# Designing a minibinder against ribosomal silencing factor RsfS

The target is ribosomal silencing factor RsfS from Lachnospiraceae.

Target sequence: MANTLDIAKFIKKTLEEKKGENIDIIDISNVSIIADYFVVASASNLTQLEAMKKDLEEKLYREYQMDPKDVEGRRSSTWVLLDYGDIVIHLFTREARDFYNLERIWKDGKMIEA

Starting binder sequence: MEELEKLMEQVKELAKDFPEFDDPLEYFERRYNAIKKKYDEAKAAGDKEKMEEAEKKARVLMSKLILFKFIIKKKQNQ

The two are predicted to dock like this:
Amino acid sequence: MANTLDIAKFIKKTLEEKKGENIDIIDISNVSIIADYFVVASASNLTQLEAMKKDLEEKLYREYQMDPKDVEGRRSSTWVLLDYGDIVIHLFTREARDFYNLERIWKDGKMIEA
Amino acid sequence: MEELEKLMEQVKELAKDFPEFDDPLEYFERRYNAIKKKYDEAKAAGDKEKMEEAEKKARVLMSKLILFKFIIKKKQNQ
Repeated sequence: MANTLDIAKFIKKTLEEKKGENIDIIDISNVSIIADYFVVASASNLTQLEAMKKDLEEKLYREYQMDPKDVEGRRSSTWVLLDYGDIVIHLFTREARDFYNLERIWKDGKMIEA
Repeated sequence: MEELEKLMEQVKELAKDFPEFDDPLEYFERRYNAIKKKYDEAKAAGDKEKMEEAEKKARVLMSKLILFKFIIKKKQNQ
């Protein structure tokens, strides 16, 4: 039986094959009991994000007989979450990741009140 | 629900010195309040199915908050 980290690495490889960007595996086992790992990836658009989501679901079922416990984010969602229990996968559009960077434009706190 | 509440408080404290996180924090706080309201209403009505639905949404929000907490901590270290 494959261990959780091996499954997370398989997820990363699957996302790489679908041209996912900025793919990170984050060990959160010391932060919360909610999961052991996050896998975080970006897509260039909603169409690619949906393709990545579908491919992950198919391959995790095929290779590990795993179905998600929950899926958050429907069509048009810029931040989709796939909850597989010990692994939680976060998929963003590039636009959504840039949202956090755009908040840095406002980081000059001395001027934000305007 | 208690675990989500504690996480929300931690995230608010970490983000308070970084104005660029005010908008995401407001979004998370609105989501938290909505989930808590539904949970409390379901508990008062004895509706276990609705309570379970709220708890599932809480787990999803916690996952997003943990990632957001990680992002805040990375910014603090730069």

All structures and binding changes described here come from computational prediction, not from observation.

## Step 1: aspartate in place of Glu20, leucine in place of Arg59, isoleucine in place of Leu67, histidine in place of Phe68

The starting binder is the incumbent, the best design so far. It has no reliable placement on the target, so no contacts can be assigned to its Glu20 (helix 2) or the other three residues (helix 3). Owing to these substitutions, the complex is predicted to weaken. The variant also lacks a dependable pose, leaving the cause unclear, and is dropped.

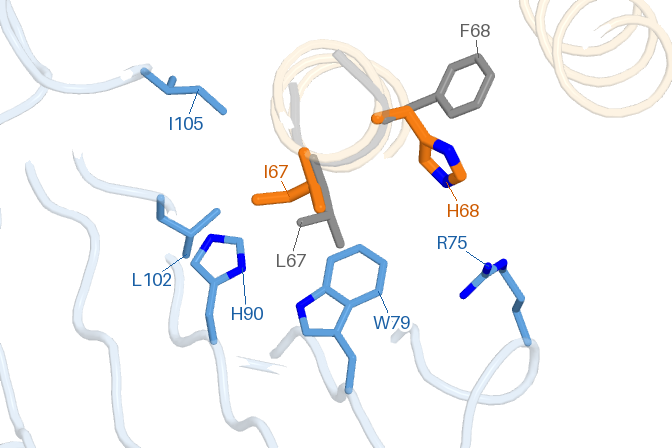
Isoleucine in place of Leu67 and histidine in place of Phe68 with target Trp79, His90 and Leu102, the old binder laid onto the new pose (old side chains gray, new ones orange, target residues blue). Here and below, any dashes link polar atoms that lie close in one sampled model; the discussion ignores those that don't recur across predictions.

## Step 2: histidine in place of Arg59, valine in place of Lys64

Both old residues are long, basic side chains on binder helix 3, with no known partners. Assessed against the target, this variant shows a predicted loss in affinity and is discarded. Its placement is uncertain too, though the lost positive charge may matter.

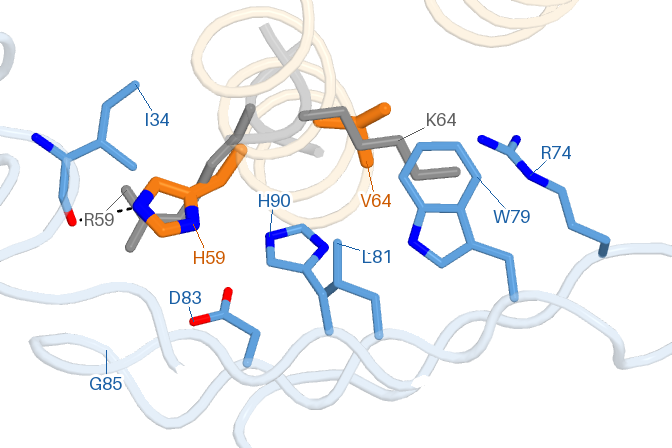
Histidine in place of Arg59 and valine in place of Lys64, with target Ile34, Trp79, Leu81 and Asp83.

## Step 3: tyrosine in place of Glu20, methionine in place of Lys75

These charged residues, on binder helices 2 and 3 respectively, have no assignable contacts. Predicted binding after the substitutions is on par with that of the incumbent, which stays. The more hydrophobic pair does not settle the pose.

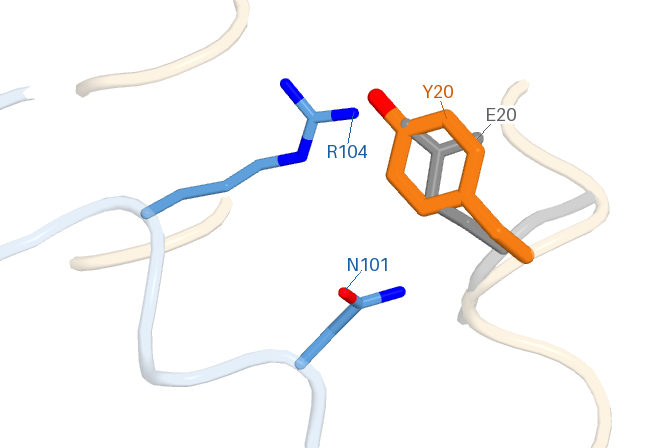
Tyrosine in place of Glu20 with target Asn101 and Arg104, the old binder laid onto the new pose.

## Step 4: threonine in place of Val60, alanine in place of Ile66

Both old side chains are branched and nonpolar, on binder helix 3, and what they touch is unknown. For this variant, computed affinity stays about level, and the incumbent is retained. With neither design firmly docked, the tie says little about these positions.

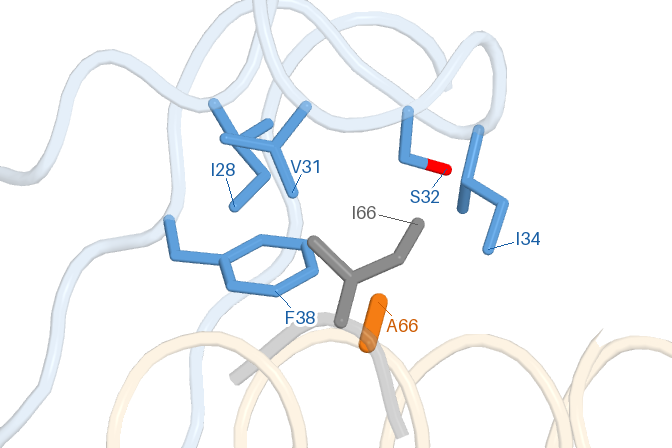
Alanine in place of Ile66, with target Ser32, Ile34 and Phe38.

## Step 5: histidine in place of Phe28, tyrosine in place of Lys75

Binder Phe28 (helix 2) and Lys75 (helix 3) have no established partners. With these substitutions, the modelled complex is about as stable as before. The pose remains unresolved, and neither is adopted.

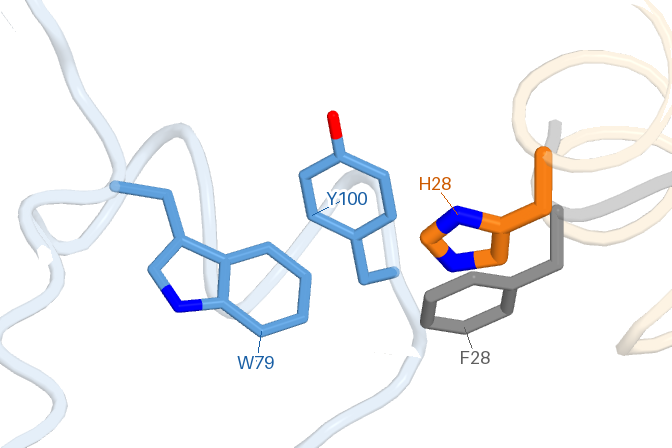
Histidine in place of Phe28, with target Trp79 and Tyr100.

## Step 6: arginine in place of Glu20, valine in place of Pro24, histidine in place of Arg59, tyrosine in place of Leu67

The first two positions lie on binder helix 2 and the others on helix 3, all without defined contacts. The variant gives a predicted loss in affinity and is set aside. No trustworthy pose emerges to show which substitution is responsible.

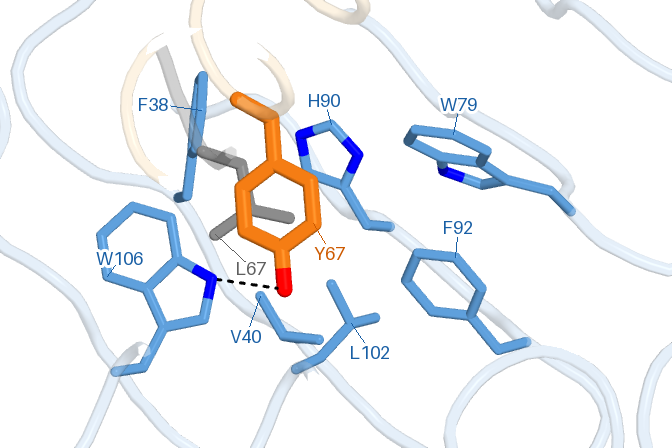
Tyrosine in place of Leu67, with target Phe38, Val40, His90 and Phe92.

## Step 7: lysine in place of Arg31, glutamate in place of Arg59, glutamate in place of Ser63, alanine in place of Leu67

Binder Arg31 is on helix 2 and the rest are on helix 3, again with unknown partners. Binding is predicted to be worse than that of the incumbent, which stays. There are no dependable contacts to explain this, but every variant so far that replaces Arg59 or Leu67 has fared worse, always alongside other substitutions.

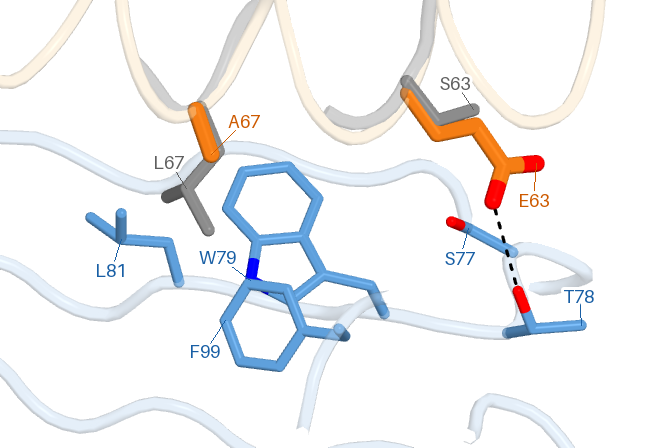
Alanine in place of Leu67 and glutamate in place of Ser63 with target Trp79, Leu81 and Phe99, the old binder laid onto the new pose.

## Step 8: leucine in place of Ser63, tyrosine in place of Phe68

Small, polar Ser63 and aromatic Phe68 sit on binder helix 3, with no assignable contacts. For this variant, predicted affinity rises sharply, and it becomes the incumbent.

The binder now has a well-defined pose. Its Leu63 nestles among target Ile34, Phe38, Leu81 and Val88, a hydrophobic patch that a serine would probably cover poorly. Its Tyr68 rests against target Tyr100 and Leu102 and hydrogen-bonds to the Tyr100 backbone. The pair plausibly anchors the helix, though their contributions cannot be separated here.

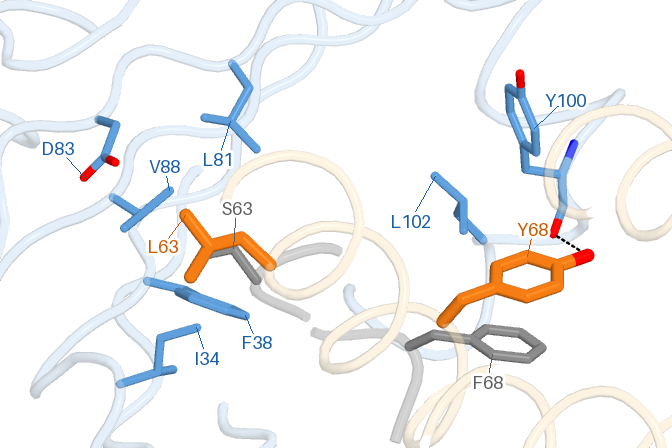
Leucine in place of Ser63 and tyrosine in place of Phe68, with target Ile34, Phe38, Leu81, Val88, Tyr100 and Leu102.

## Step 9: tyrosine in place of Pro24, tyrosine in place of Gln78

Binder Pro24, on helix 2, lies against target Phe99 and Tyr100, while the binder's terminal Gln78 touches target Arg104. Owing to these substitutions, the modelled complex weakens, and the incumbent stays.

Binder Tyr24 keeps the proline's partners and hydrogen-bonds to the backbone of target Phe99 and Asn101, but Tyr78 makes no lasting contact. Binder Phe21, Phe28 and Leu67 lose target Asn101, Tyr100 and Val40, respectively. The bulky ring at position 24 may win local bonds at the expense of the wider fit.

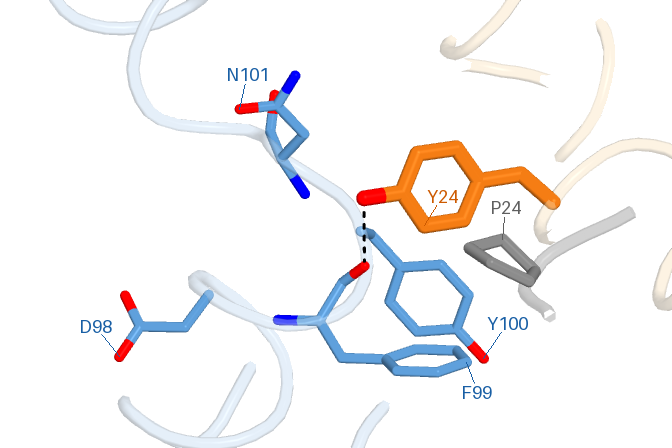
Tyrosine in place of Pro24, with target Phe99, Tyr100 and Asn101.

## Step 10: asparagine in place of Glu9, valine in place of Ile71

Binder Glu9, on helix 1, makes no stable contact, whereas Ile71, on helix 3, meets target Leu102, Ile105 and Met111. The variant shows a predicted gain in affinity and becomes the incumbent.

Binder Asn9 also stays clear of the target. Val71 keeps target Leu102 and Ile105 but loses Met111, and binder Lys75 comes near the like-charged target Arg104. These contacts do not explain the gain, although the shorter valine may fit more easily.

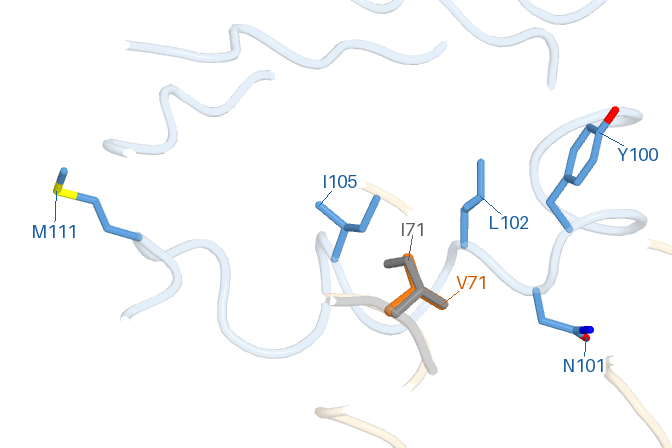
Valine in place of Ile71, with target Leu102, Ile105 and Met111.

## Step 11: tyrosine in place of Phe18, valine in place of Tyr27, arginine in place of Lys37, valine in place of Ile66

Binder Phe18 (in a loop) and Lys37 (helix 2) have no persistent contacts. Tyr27 (helix 2) touches target Tyr100, and Ile66 (helix 3) touches target Ile34 and Phe38. Predicted binding is better than that of the incumbent, so all four substitutions are carried forward.

Binder Tyr18 and Arg37 remain off the interface. Val27 meets target Phe99, Val66 meets target Ser32 and Phe38, and binder Arg59 stops resting on target Ile34. Smaller side chains may let the helices seat better, but no single substitution can be credited.

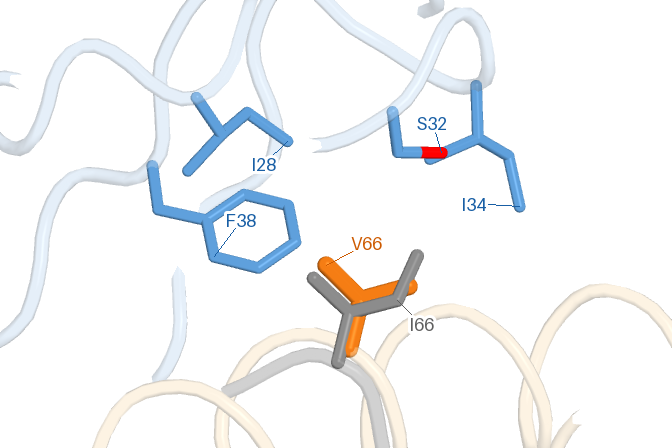
Valine in place of Ile66, with target Ser32, Ile34 and Phe38.

## Step 12: serine in place of Asp23, tyrosine in place of Lys64, serine in place of Phe70

On binder helix 2, Asp23 touches target Phe99. On helix 3, Lys64 lies along target Trp79 and Leu81, and Phe70 meets target Ile26 and Trp106. For this variant, computed affinity falls steeply, and the incumbent stays.

Binder Ser23 retains its partner. Tyr64 keeps the lysine's partners and adds contact with target Glu72 and a hydrogen bond to the Trp79 backbone, while Ser70 touches only target Ile112. Binder Arg59 and Leu67 gain contacts, and Val66 loses target Ser32. Removing a positive charge near Glu72 and a large nonpolar side chain at position 70 may outweigh the additions.

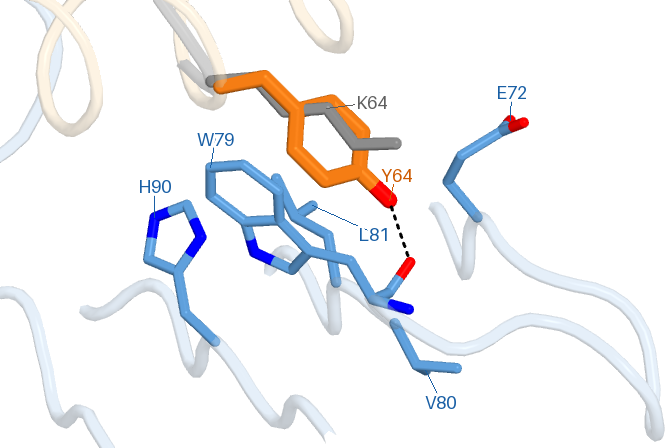
Tyrosine in place of Lys64, with target Glu72, Trp79 and Leu81.

## Step 13: alanine in place of Lys64, isoleucine in place of Val66, phenylalanine in place of Tyr68, tyrosine in place of Lys75

All four are on binder helix 3. Lys64 contacts target Trp79 and Leu81, and Val66 contacts target Ser32 and Phe38. Tyr68 meets target Leu102 and Tyr100, with its backbone hydrogen bond, and Lys75 grazes target Glu103. Owing to these substitutions, the complex is predicted to weaken greatly, and the variant is dropped.

The pose is no longer reliable. Isoleucine at position 66 was compatible with docking in step 8, so losing the long Lys64 side chain is a likelier cause, though it is not isolated.

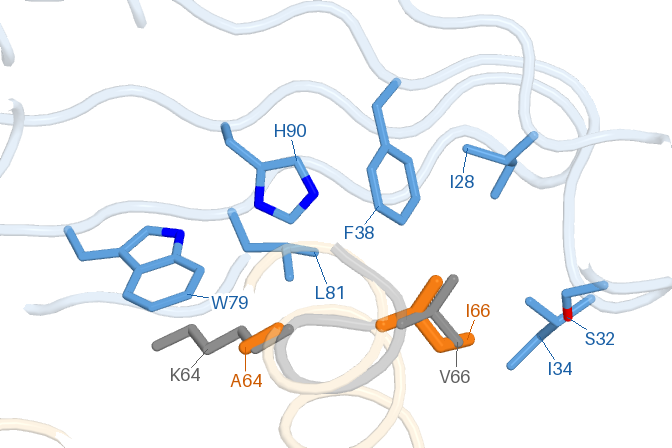
Isoleucine in place of Val66 and alanine in place of Lys64, with target Ser32, Phe38, Trp79 and Leu81.

## Step 14: valine in place of Phe28, tryptophan in place of Tyr68

Both old rings touch target Tyr100. Binder Phe28, from helix 2, also reaches target Trp79, while Tyr68, from helix 3, meets target Leu102 and bonds to the Tyr100 backbone. The variant gives a large predicted loss in affinity and is discarded.

Neither new residue holds a stable contact, and binder Val66 loses target Ser32. Valine is probably too short to span the target's aromatic rings, and tryptophan may be too large for the tyrosine's niche.

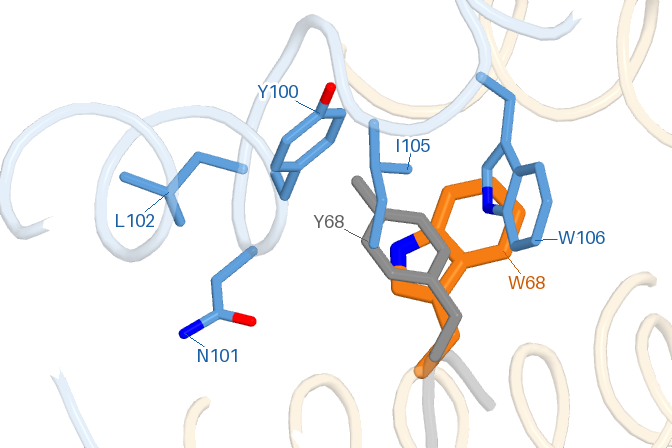
Tryptophan in place of Tyr68, with target Tyr100 and Leu102.

## Step 15: serine in place of Ala34, alanine in place of Val60, alanine in place of Lys74

Binder Ala34, on helix 2, has no regular partner. On helix 3, Val60 touches target Glu72, and Lys74 touches target Ile105 and Trp106. Modelled binding is better than that of the incumbent, and the variant takes its place.

Binder Ser34 stays off the interface, Ala60 keeps target Glu72, and Ala74 meets target Arg104. Binder Lys64 gains a hydrogen bond to the target Trp79 backbone, while Leu63 and Val66 lose target Asp83 and Ser32, respectively. The alanines may allow a closer approach, and removing Lys74 may ease repulsion from Arg104.

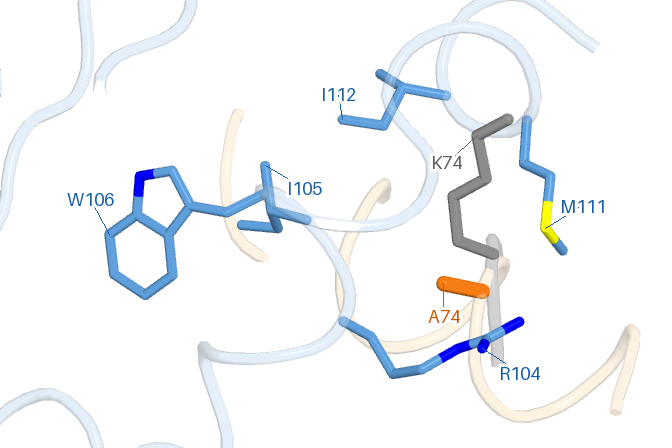
Alanine in place of Lys74, with target Arg104, Ile105 and Trp106.

## Step 16: glutamate in place of Asp23, phenylalanine in place of Tyr68, leucine in place of Phe70

Binder Asp23 (helix 2) touches target Phe99. On helix 3, Tyr68 holds target Tyr100 and Leu102, and Phe70 now lies against target Ile28 and Val31. For this variant, predicted affinity stays about level, and the incumbent is retained.

Binder Glu23 keeps target Phe99, Leu70 keeps only target Val31, and Phe68 merely brushes target Tyr100, without the hydrogen bond. Binder Val66 and Val71 pick up target Ser32 and Asn101, respectively, perhaps compensating. The tyrosine hydroxyl thus seems dispensable here, hinting that Leu63 mattered more in step 8.

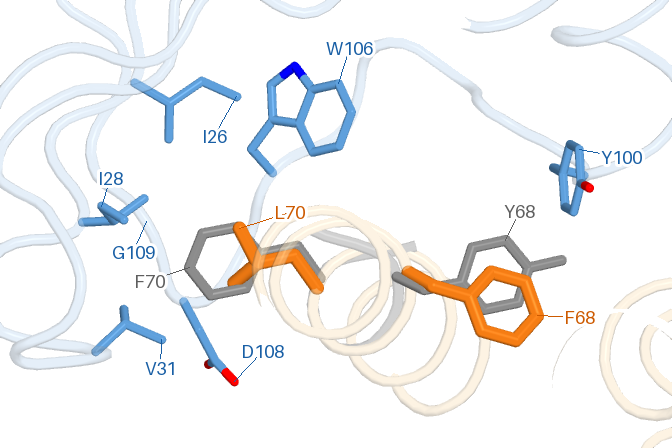
Leucine in place of Phe70 and phenylalanine in place of Tyr68, with target Ile28, Val31 and Tyr100.

## Step 17: lysine in place of Pro24, valine in place of Leu67

Binder Pro24 (helix 2) rests on target Phe99 and Tyr100, and Leu67 (helix 3) sits among target Phe38, Val40, His90, Phe92 and Ile105. Owing to these substitutions, the modelled complex weakens markedly, and the incumbent stays.

Binder Lys24 keeps the proline's partners. Val67 retains target Phe38 and His90 and gains Trp79, but loses Val40, Phe92 and Ile105. Binder Val71 gains target Asn101, while Glu20, Asp23 and Tyr68 lose their links to target Asn101, Phe99 and Leu102, respectively. Valine probably underfills the pocket, and replacing the proline may also unsettle helix 2.

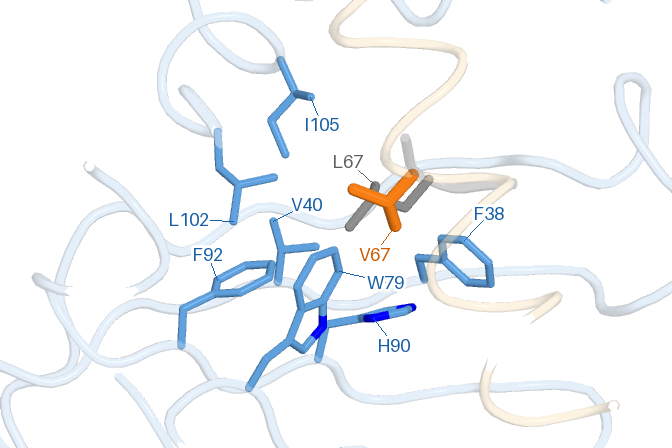
Valine in place of Leu67, with target Phe38, Val40, His90, Phe92 and Ile105.

## The final design

The best design is the incumbent from step 15, which combines the substitutions of steps 8, 10, 11 and 15. It has a well-defined modelled interface and is predicted to bind far better than the starting binder.

Final binder sequence: MEELEKLMNQVKELAKDYPEFDDPLEVFERRYNSIKRKYDEAKAAGDKEKMEEAEKKARALMLKLVLYKFVIKAKQNQ

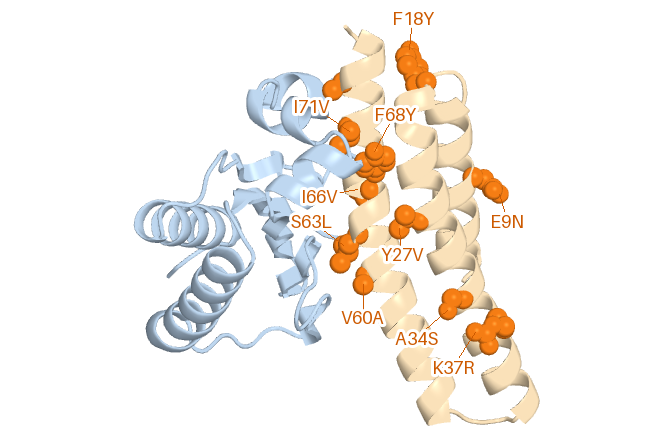
The whole final complex, with the target pale blue, the binder pale orange and the side chains that differ from the start as orange spheres.

## What the target wants from a binder

The predictions favor a hydrophobic core on binder helix 3: leucine at position 63 for target Ile34, Phe38, Leu81 and Val88, and leucine at 67 for the pocket around target Val40, His90 and Phe92. Beside target Tyr100, binder position 68 suits tyrosine and appears to tolerate phenylalanine, while position 70 suits a sizeable nonpolar residue near target Val31. Binder helix 2 covers target Phe99, Tyr100 and Trp79 with Pro24, Val27 and Phe28.

Long, basic side chains complement the target's acidic residues. In the final model, binder Arg31 and Lys64 form salt bridges with target Glu72. Binder Arg59 pairs with target Asp83 and bonds to the backbone of target Ile34 and Gly85, despite the nearby target Lys69. Compact residues at binder positions 27, 60, 66, 71 and 74 accompany the predicted gains.

The predictions disfavor variants that replace binder Pro24, Arg59, Lys64 or Leu67, put serine at position 70, or combine valine at 28 with tryptophan at 68. Because every step changes several residues, these preferences are inferences from combinations.